The target was the excisionase from Bacillota.

Target sequence: MAKSIEDLSTKFLLTFEESSIYFGIGKNKLRNMANYSNTPPDWVVHNGNKTLIKRVLLEKYLLNAETI

Starting nanobody, numbered sequentially along the chain: DVQLVESGGGLVQPGGSLRLSCAASGFTFSSYVMGWFRQAPGKEREFIGAINRSGNFAYYAISERGRFTISRDNSKNTLYLQMNSLRPEDTAVYYCAAVKSPKYSGYEPYEYDYWGQGTLVTVSS

Computed backbone of the complex, before any changes:
């Protein structure tokens, strides 16, 4: 693996690929969740052409979600 | 009164498996996020993992990934922890905990409102 879960747990911002590894959720499903609403979720950051995930905010979101 | 009661602890040999249960009463179980923690002698309580209200998403402390599985049965008001490939360093008192809406990511004991009394797991030859 290019990145370990341990390395990912110290990062504030993750790519969709890194988030897929860390959370065990498919990359396409994460993209769909990020783009579900007209208003971006608070766990999404746009940085130029890249979309990044605020790891801790997605953790909180997933624990509070009824389903995913 | 809110109660969380852990059970299923005991003595197990290294490499063995154990399934812990946490029976909940006194609150609407399905409305709560649940967590498992453990505390070895002389150490602070350590996060094991947490599970969302429906039980369809759980995540784990990095050290426990692949060995432990959290599940819940909302019809039985019961939380479970399946522990496989146990090692002597897993020896600890195991606690379940509940919170309606964790303020952060659920890692920290202070985020949880209700706690069980714990069940002792000893992993020894």
């Amino acid at each position: 693996m290019a990145k370990s879960i341990e390395d990912l747990s110290t990062k504030f911002l993750l790519t969709f690929e890194e988030s897929s590894i860390y959370f065990g959720i498919g990359k396409n499903k994460l993209r769909n969740m990020a783009n579900y609403s007209n208003t971006p979720p608070d766990w999404v950051v746009h940085n130029g052409n890249k979309t990044l995930i605020k790891r801790v905010l997605l953790e909180k979101y997933l624990l509070n979600a009824e389903t995913i | 009164d809110v109660q969380l009661v852990e059970s299923g602890g005991g003595l197990v040999q290294p490499g063995g498996s154990l399934r812990l249960s946490c029976a909940a009463s006194g609150f609407t179980f399905s409305s709560y996020v649940m967590g498992w923690f453990r505390q070895a002698p002389g150490k602070e309580r350590e996060f094991i993992g947490a599970i969302n209200r429906s039980g369809n998403f759980a995540y784990y402390a990095i050290s426990e990934r692949g060995r432990f599985t959290i599940s819940r049965d909302n019809s039985k008001n019961t939380l479970y922890l399946q522990m496989n490939s146990l090692r002597p360093e897993d020896t600890a008192v195991y606690y379940c905990a509940a919170v309606k809406s964790p303020k952060y990511s659920g890692y920290e004991p202070y985020e949880y409102d209700y706690w069980g009394q714990g069940t002792l797991v000893t992993v020894s030859s």

Every structure and every effect on binding described here was a computational prediction, not a measurement.

The first candidate was Tyr59Leu, in the nanobody's CDR2, where the tyrosine had rested against target Leu63. Against the target, this variant was predicted to perform better than the starting design. The leucine kept the Leu63 contact and also reached target Glu59, so a compact, nonpolar side chain probably fitted this spot more comfortably than a ring. It became the working design.

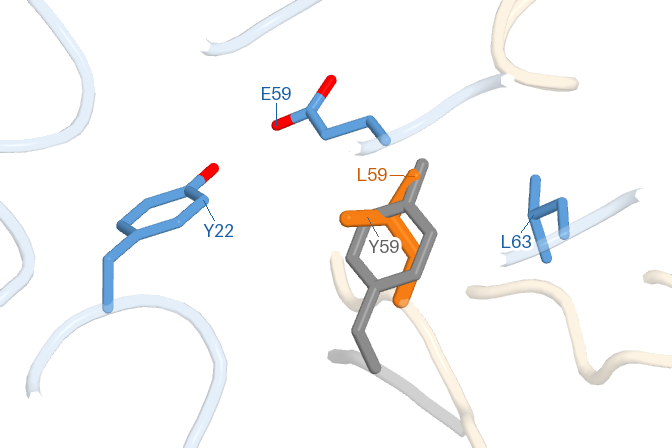
Tyr59Leu beside target Tyr22, Glu59 and Leu63, with the old side chain gray, the new one orange and target residues blue. Only one of the repeated predictions is pictured each time, with dashes for its possible hydrogen bonds; some don't hold up in repeat predictions, and the text doesn't count them.

Next came Lys103Glu in CDR3, where the lysine's backbone had hydrogen-bonded to target Lys60. The predicted binding outlook was neutral, and the lysine stayed. Glutamate made the same backbone bond, which may be why reversing the charge mattered so little. Elsewhere, binder Arg53 lost some of its contact with target Asn64, and binder Ser105 its bond to target Glu59, without evident cost.

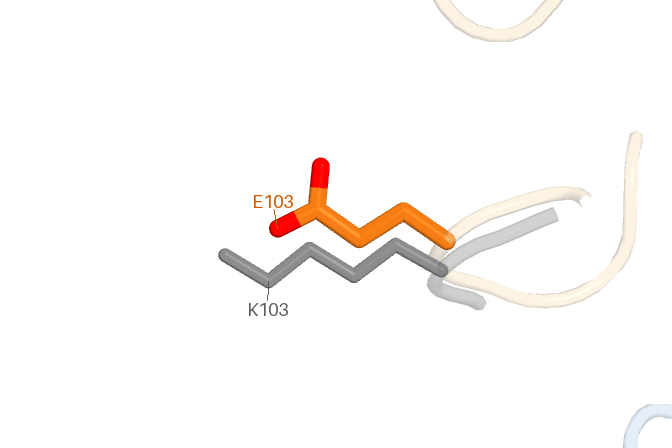
Lys103Glu, with no target residue near enough to be drawn.

Ser101Asn and Ser105Trp were tried together in CDR3. Ser101 had only grazed target Asn64, while Ser105 had hydrogen-bonded to target Glu59 and the backbone of target Val56. For this variant, binding was expected to be weaker than the working design's, and it was dropped. No reliable pose emerged. Tryptophan may have been too large to replace serine's close polar contacts, though the two swaps were not separated.

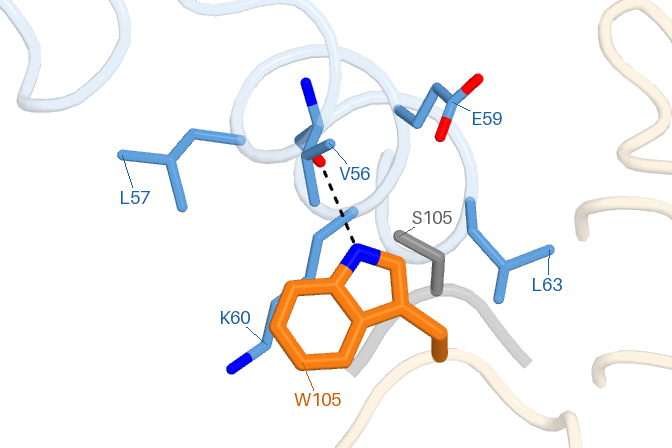
Ser105Trp among target Val56, Leu57, Glu59, Lys60 and Leu63.

Another candidate combined Val33Phe in CDR1 with Phe57Glu in CDR2. The valine had touched target Leu63, and the phenylalanine had lain across target Phe23, Leu62 and Leu63. Relative to the working design, the pair made the nanobody a far poorer predicted binder, and neither swap was kept. The variant could not be placed on the target with confidence. Crowding at binder position 33, a charge against a hydrophobic patch, or both could have been responsible.

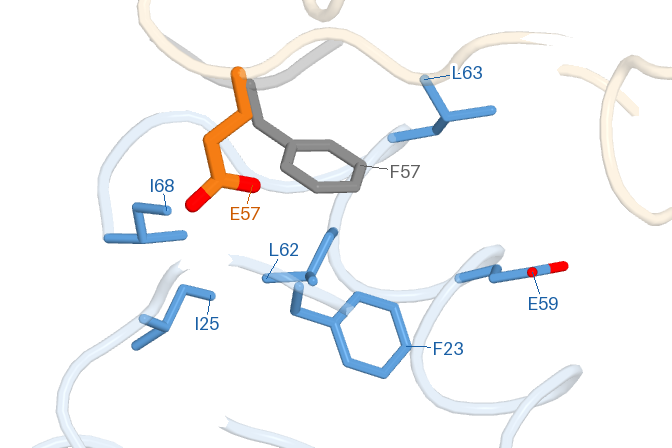
Phe57Glu, overlaid on the earlier design's pose, with target Phe23, Ile25, Glu59, Leu62, Leu63 and Ile68.

Asn56Ser in CDR2 was then paired with Ser105Asn. Asn56 had brushed target Glu66, Thr67 and Ile68, while Ser105 had bonded to target Glu59 and the Val56 backbone. With these swaps, predicted binding went up, and both entered the working design. Binder Ser56 formed a hydrogen bond to the backbone of target Ile68. Binder Asn105 preserved serine's bonds and added packing against target Lys60, although binder Arg53 lost part of its contact with target Asn64. Either new side chain could have supplied the gain.

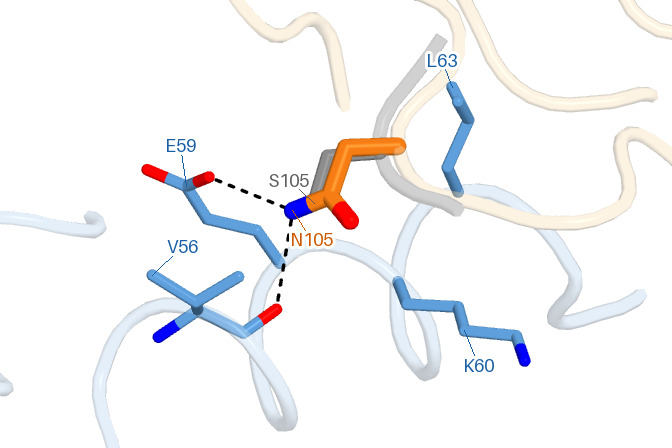
Ser105Asn with target Val56, Glu59, Lys60 and Leu63.

Leu59Tyr put tyrosine back where the leucine had been leaning on target Glu59. This variant performed worse than the working design in the prediction, so leucine remained. The ring settled against target Leu63 instead of Glu59, and binder Ser56 lost its bond to the target's Ile68 backbone. The preference for leucine thus held in a second background, perhaps because the larger ring altered how CDR2 sat.

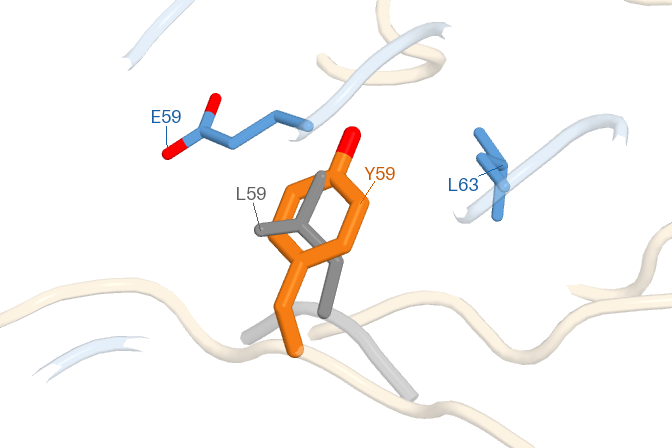
Leu59Tyr next to target Glu59 and Leu63.

Arg53Lys changed a CDR2 residue that had hydrogen-bonded to the backbone of target Asn64. The computed outlook for binding was neutral, and arginine was retained. Lysine made only glancing contact with target Ala65 and Glu66, which suggested that the arginine's bond was dispensable.

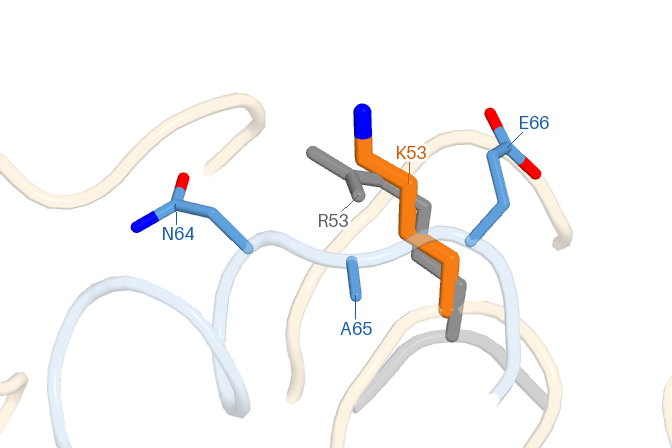
Arg53Lys near target Asn64, Ala65 and Glu66.

Ser101Arg placed a long, charged side chain where serine had scarcely reached target Asn64. Binding was expected to be on par with that of the working design, which stayed as it was. Arginine engaged Asn64 no more closely, so this position seemed to lie at the rim, with room to spare.

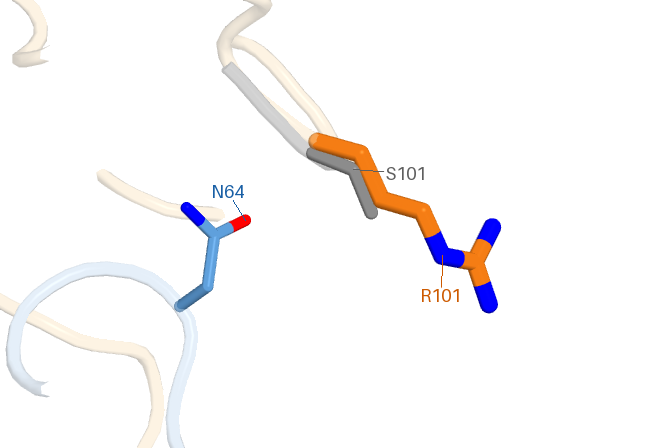
Ser101Arg beside target Asn64.

Phe57Glu was then tried alone, replacing a ring that by now lay against target Phe23, Leu62 and Ile68. Relative to the working design, it gave a far poorer predicted binder and was discarded. There was no trustworthy pose to inspect, but this swap evidently needed no help from Val33Phe to do harm. Most likely, the aromatic ring covered a greasy surface on which a carboxylate would shed its water and get little in return.

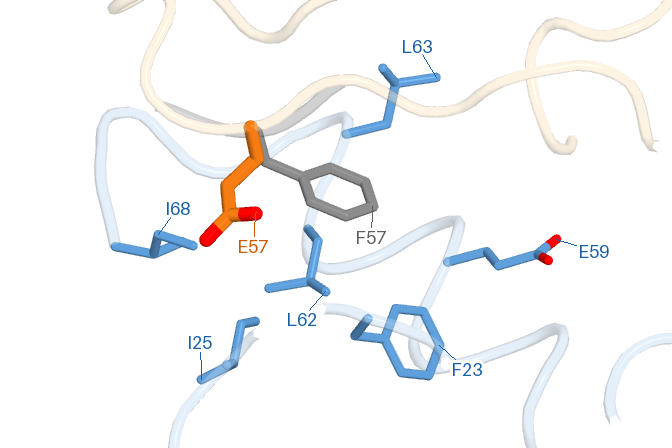
Phe57Glu, superposed on the earlier design's pose, amid target Phe23, Ile25, Glu59, Leu62, Leu63 and Ile68.

Tyr104Ile replaced a CDR3 ring that had skimmed target Lys60 and Asn64. Here predicted binding stayed put, and the swap was not adopted. Isoleucine lightly touched target Val56 and Lys60. Binder Phe57 and Leu59 gained contact with target Leu63, and binder Arg53 with target Asn64, while binder Pro102 and Asn105 gave up some of theirs. The gains in CDR2 may have balanced the losses in CDR3.

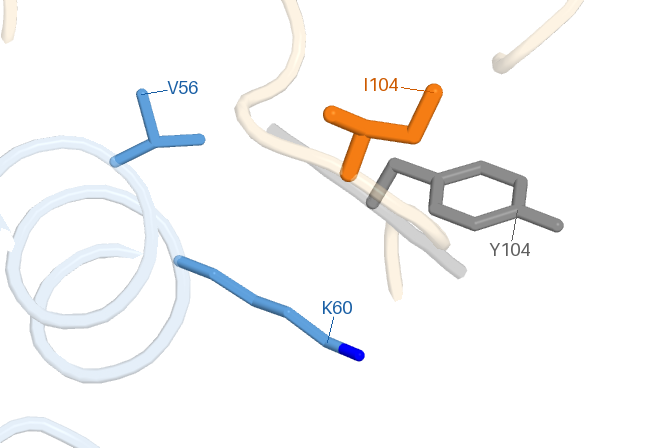
Tyr104Ile near target Val56 and Lys60.

The next candidate joined Lys103Glu with Asn105Tyr. The lysine's backbone had bonded to target Lys60, and the asparagine had rested on that same residue while bonding to target Glu59 and the Val56 backbone. The pair was predicted to perform worse than the working design and was set aside. Tyrosine lay against target Val56, Leu57 and Lys60 without asparagine's hydrogen bonds, and glutamate hardly reached Lys60. Binder Ser56, Ile62 and Pro102 also lost contacts, though binder Ser101 gained a bond to target Asn64. Since Lys103Glu alone had been neutral in an earlier background, the bulky tyrosine was the likelier cause.

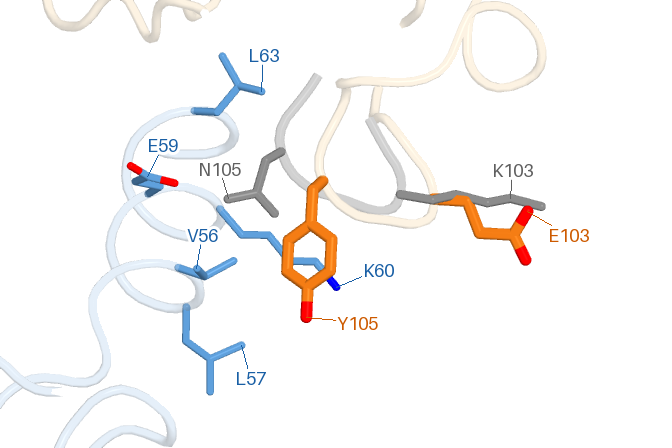
Asn105Tyr and Lys103Glu with target Val56, Leu57, Glu59, Lys60 and Leu63.

Leu59Arg introduced a positive charge where leucine had sat against target Glu59. The predicted binding outlook was strongly negative, and leucine stayed. Yet the modelled arginine formed a salt bridge with Glu59 and hydrogen bonds to target Tyr22, and binder Tyr107 gained packing against Glu59. These contacts did not explain the result. Possibly the cost of burying the charge outweighed them.

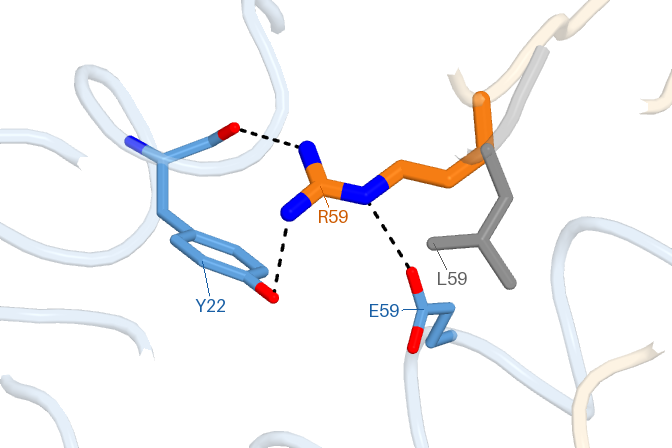
Leu59Arg beside target Tyr22 and Glu59.

Tyr104Asp put a short acid in place of the ring that had lightly touched target Lys60 and Asn64. For this variant, binding was expected to match the working design's, and tyrosine was kept. Aspartate had the same faint contacts and formed no salt bridge with Lys60. Together with the isoleucine result, this implied that the side chain contributed little.

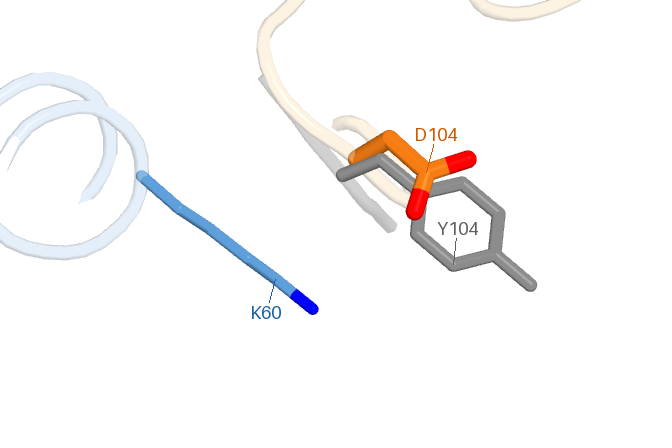
Tyr104Asp next to target Lys60.

Ser101Gly removed a side chain at the edge of target Asn64. Relative to the working design, it produced an equivalent predicted binder and was not carried forward. Glycine stayed just as peripheral, again consistent with a tolerant position. Binder Arg53 picked up contact with target Glu66 and binder Ser54 a bond to target Thr67, while the nanobody's framework Ile62 lost its packing against target Glu6.

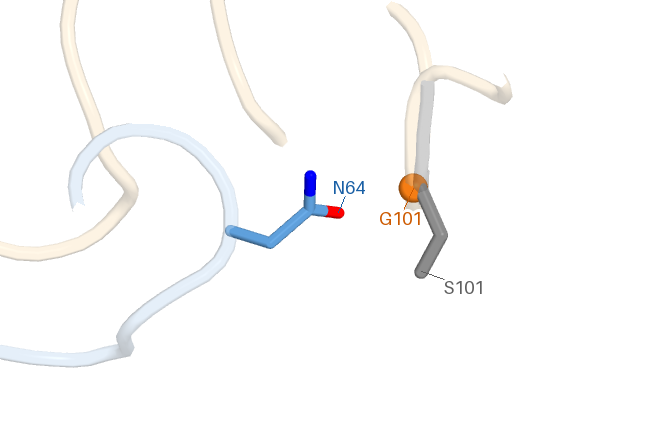
Ser101Gly near target Asn64.

Ile51Thr altered a CDR2 residue that had made only marginal contact with target Leu63. Computed binding held steady, and the working design was unchanged. Threonine was equally marginal, so its polarity probably mattered little to the target. A bond from binder Ser54 to target Thr67 appeared here too, without apparent benefit.

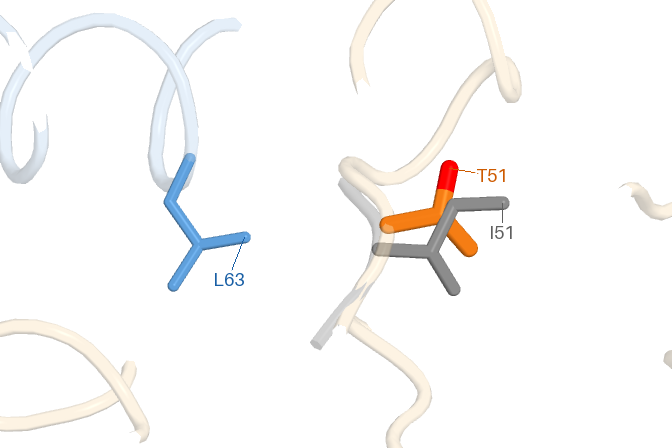
Ile51Thr beside target Leu63.

Pro102Leu replaced a CDR3 proline that had nestled against target Leu63 and Asn64. This variant was predicted to perform better than the working design and took its place. Leucine still lay against Leu63, and its backbone now hydrogen-bonded to Asn64. Binder Ser54 and Ser56 both gained bonds to target Thr67, while binder Val33 lost its packing on target Leu63, and binder Asn105 lost its bond to target Val56 and its packing on target Lys60. Removing proline's ring freed a backbone NH and may have let the loop settle more favorably.

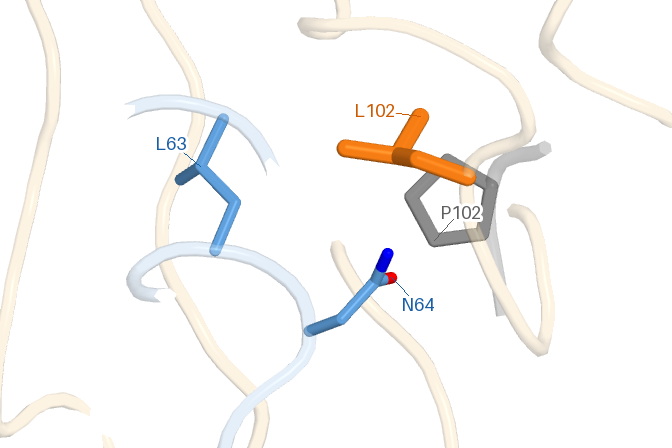
Pro102Leu with target Leu63 and Asn64.

Ala50Ser added a hydroxyl to a CDR2 residue whose methyl group had pressed against target Leu63. The computed binding outlook was negative, so alanine stayed. Serine only grazed Leu63, and binder Phe57 lost contact with target Ile25, although binder Ser101 gained a bond to target Asn64. Even a small polar group seemed unwelcome beside this leucine.

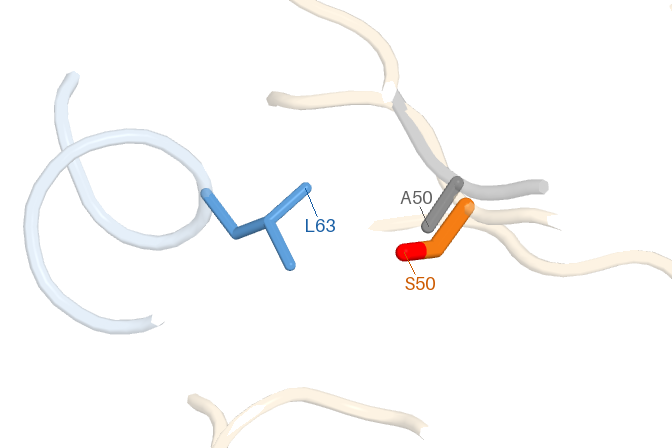
Ala50Ser next to target Leu63.

The best design overall carried Asn56Ser, Tyr59Leu, Pro102Leu and Ser105Asn. It was predicted to bind far better than the start, with moderate confidence in the modelled interface.

Final sequence: DVQLVESGGGLVQPGGSLRLSCAASGFTFSSYVMGWFRQAPGKEREFIGAINRSGSFALYAISERGRFTISRDNSKNTLYLQMNSLRPEDTAVYYCAAVKSLKYNGYEPYEYDYWGQGTLVTVSS

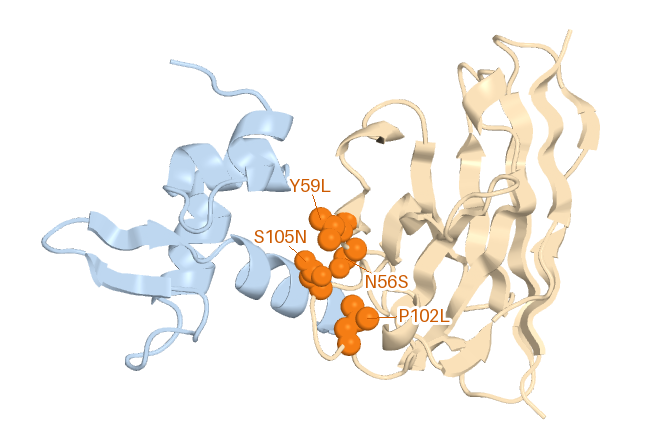
The final complex, with the target pale blue, the binder pale orange and the side chains that differ from the start as orange spheres.

Above all, the predictions favored nonpolar cover for target Leu63 and its hydrophobic neighbors. Binder Phe57 spread its ring over target Phe23, Ile25, Leu62, Leu63 and Ile68, while the binder's small Ala50 and aliphatic Leu59 and Leu102 gathered around Leu63. Around this core they favored short polar side chains, with binder Ser54 and Ser56 bonding along target Glu66 to Ile68 and binder Asn105 to target Glu59, though the swaps at 56 and 105 were only judged together. Binder Asn52, Ser54, Ile62, Arg65 and Tyr107 made contacts but were never varied, and binder positions 51, 53, 101, 103 and 104 tolerated the single swaps tried.

What the predictions argued against in the binder was glutamate at 57, arginine or tyrosine at 59, a hydroxyl at 50 and, less certainly, a large aromatic at 105. At the center of this site, a well-fitting hydrophobic side chain was favored even over one that offered a salt bridge.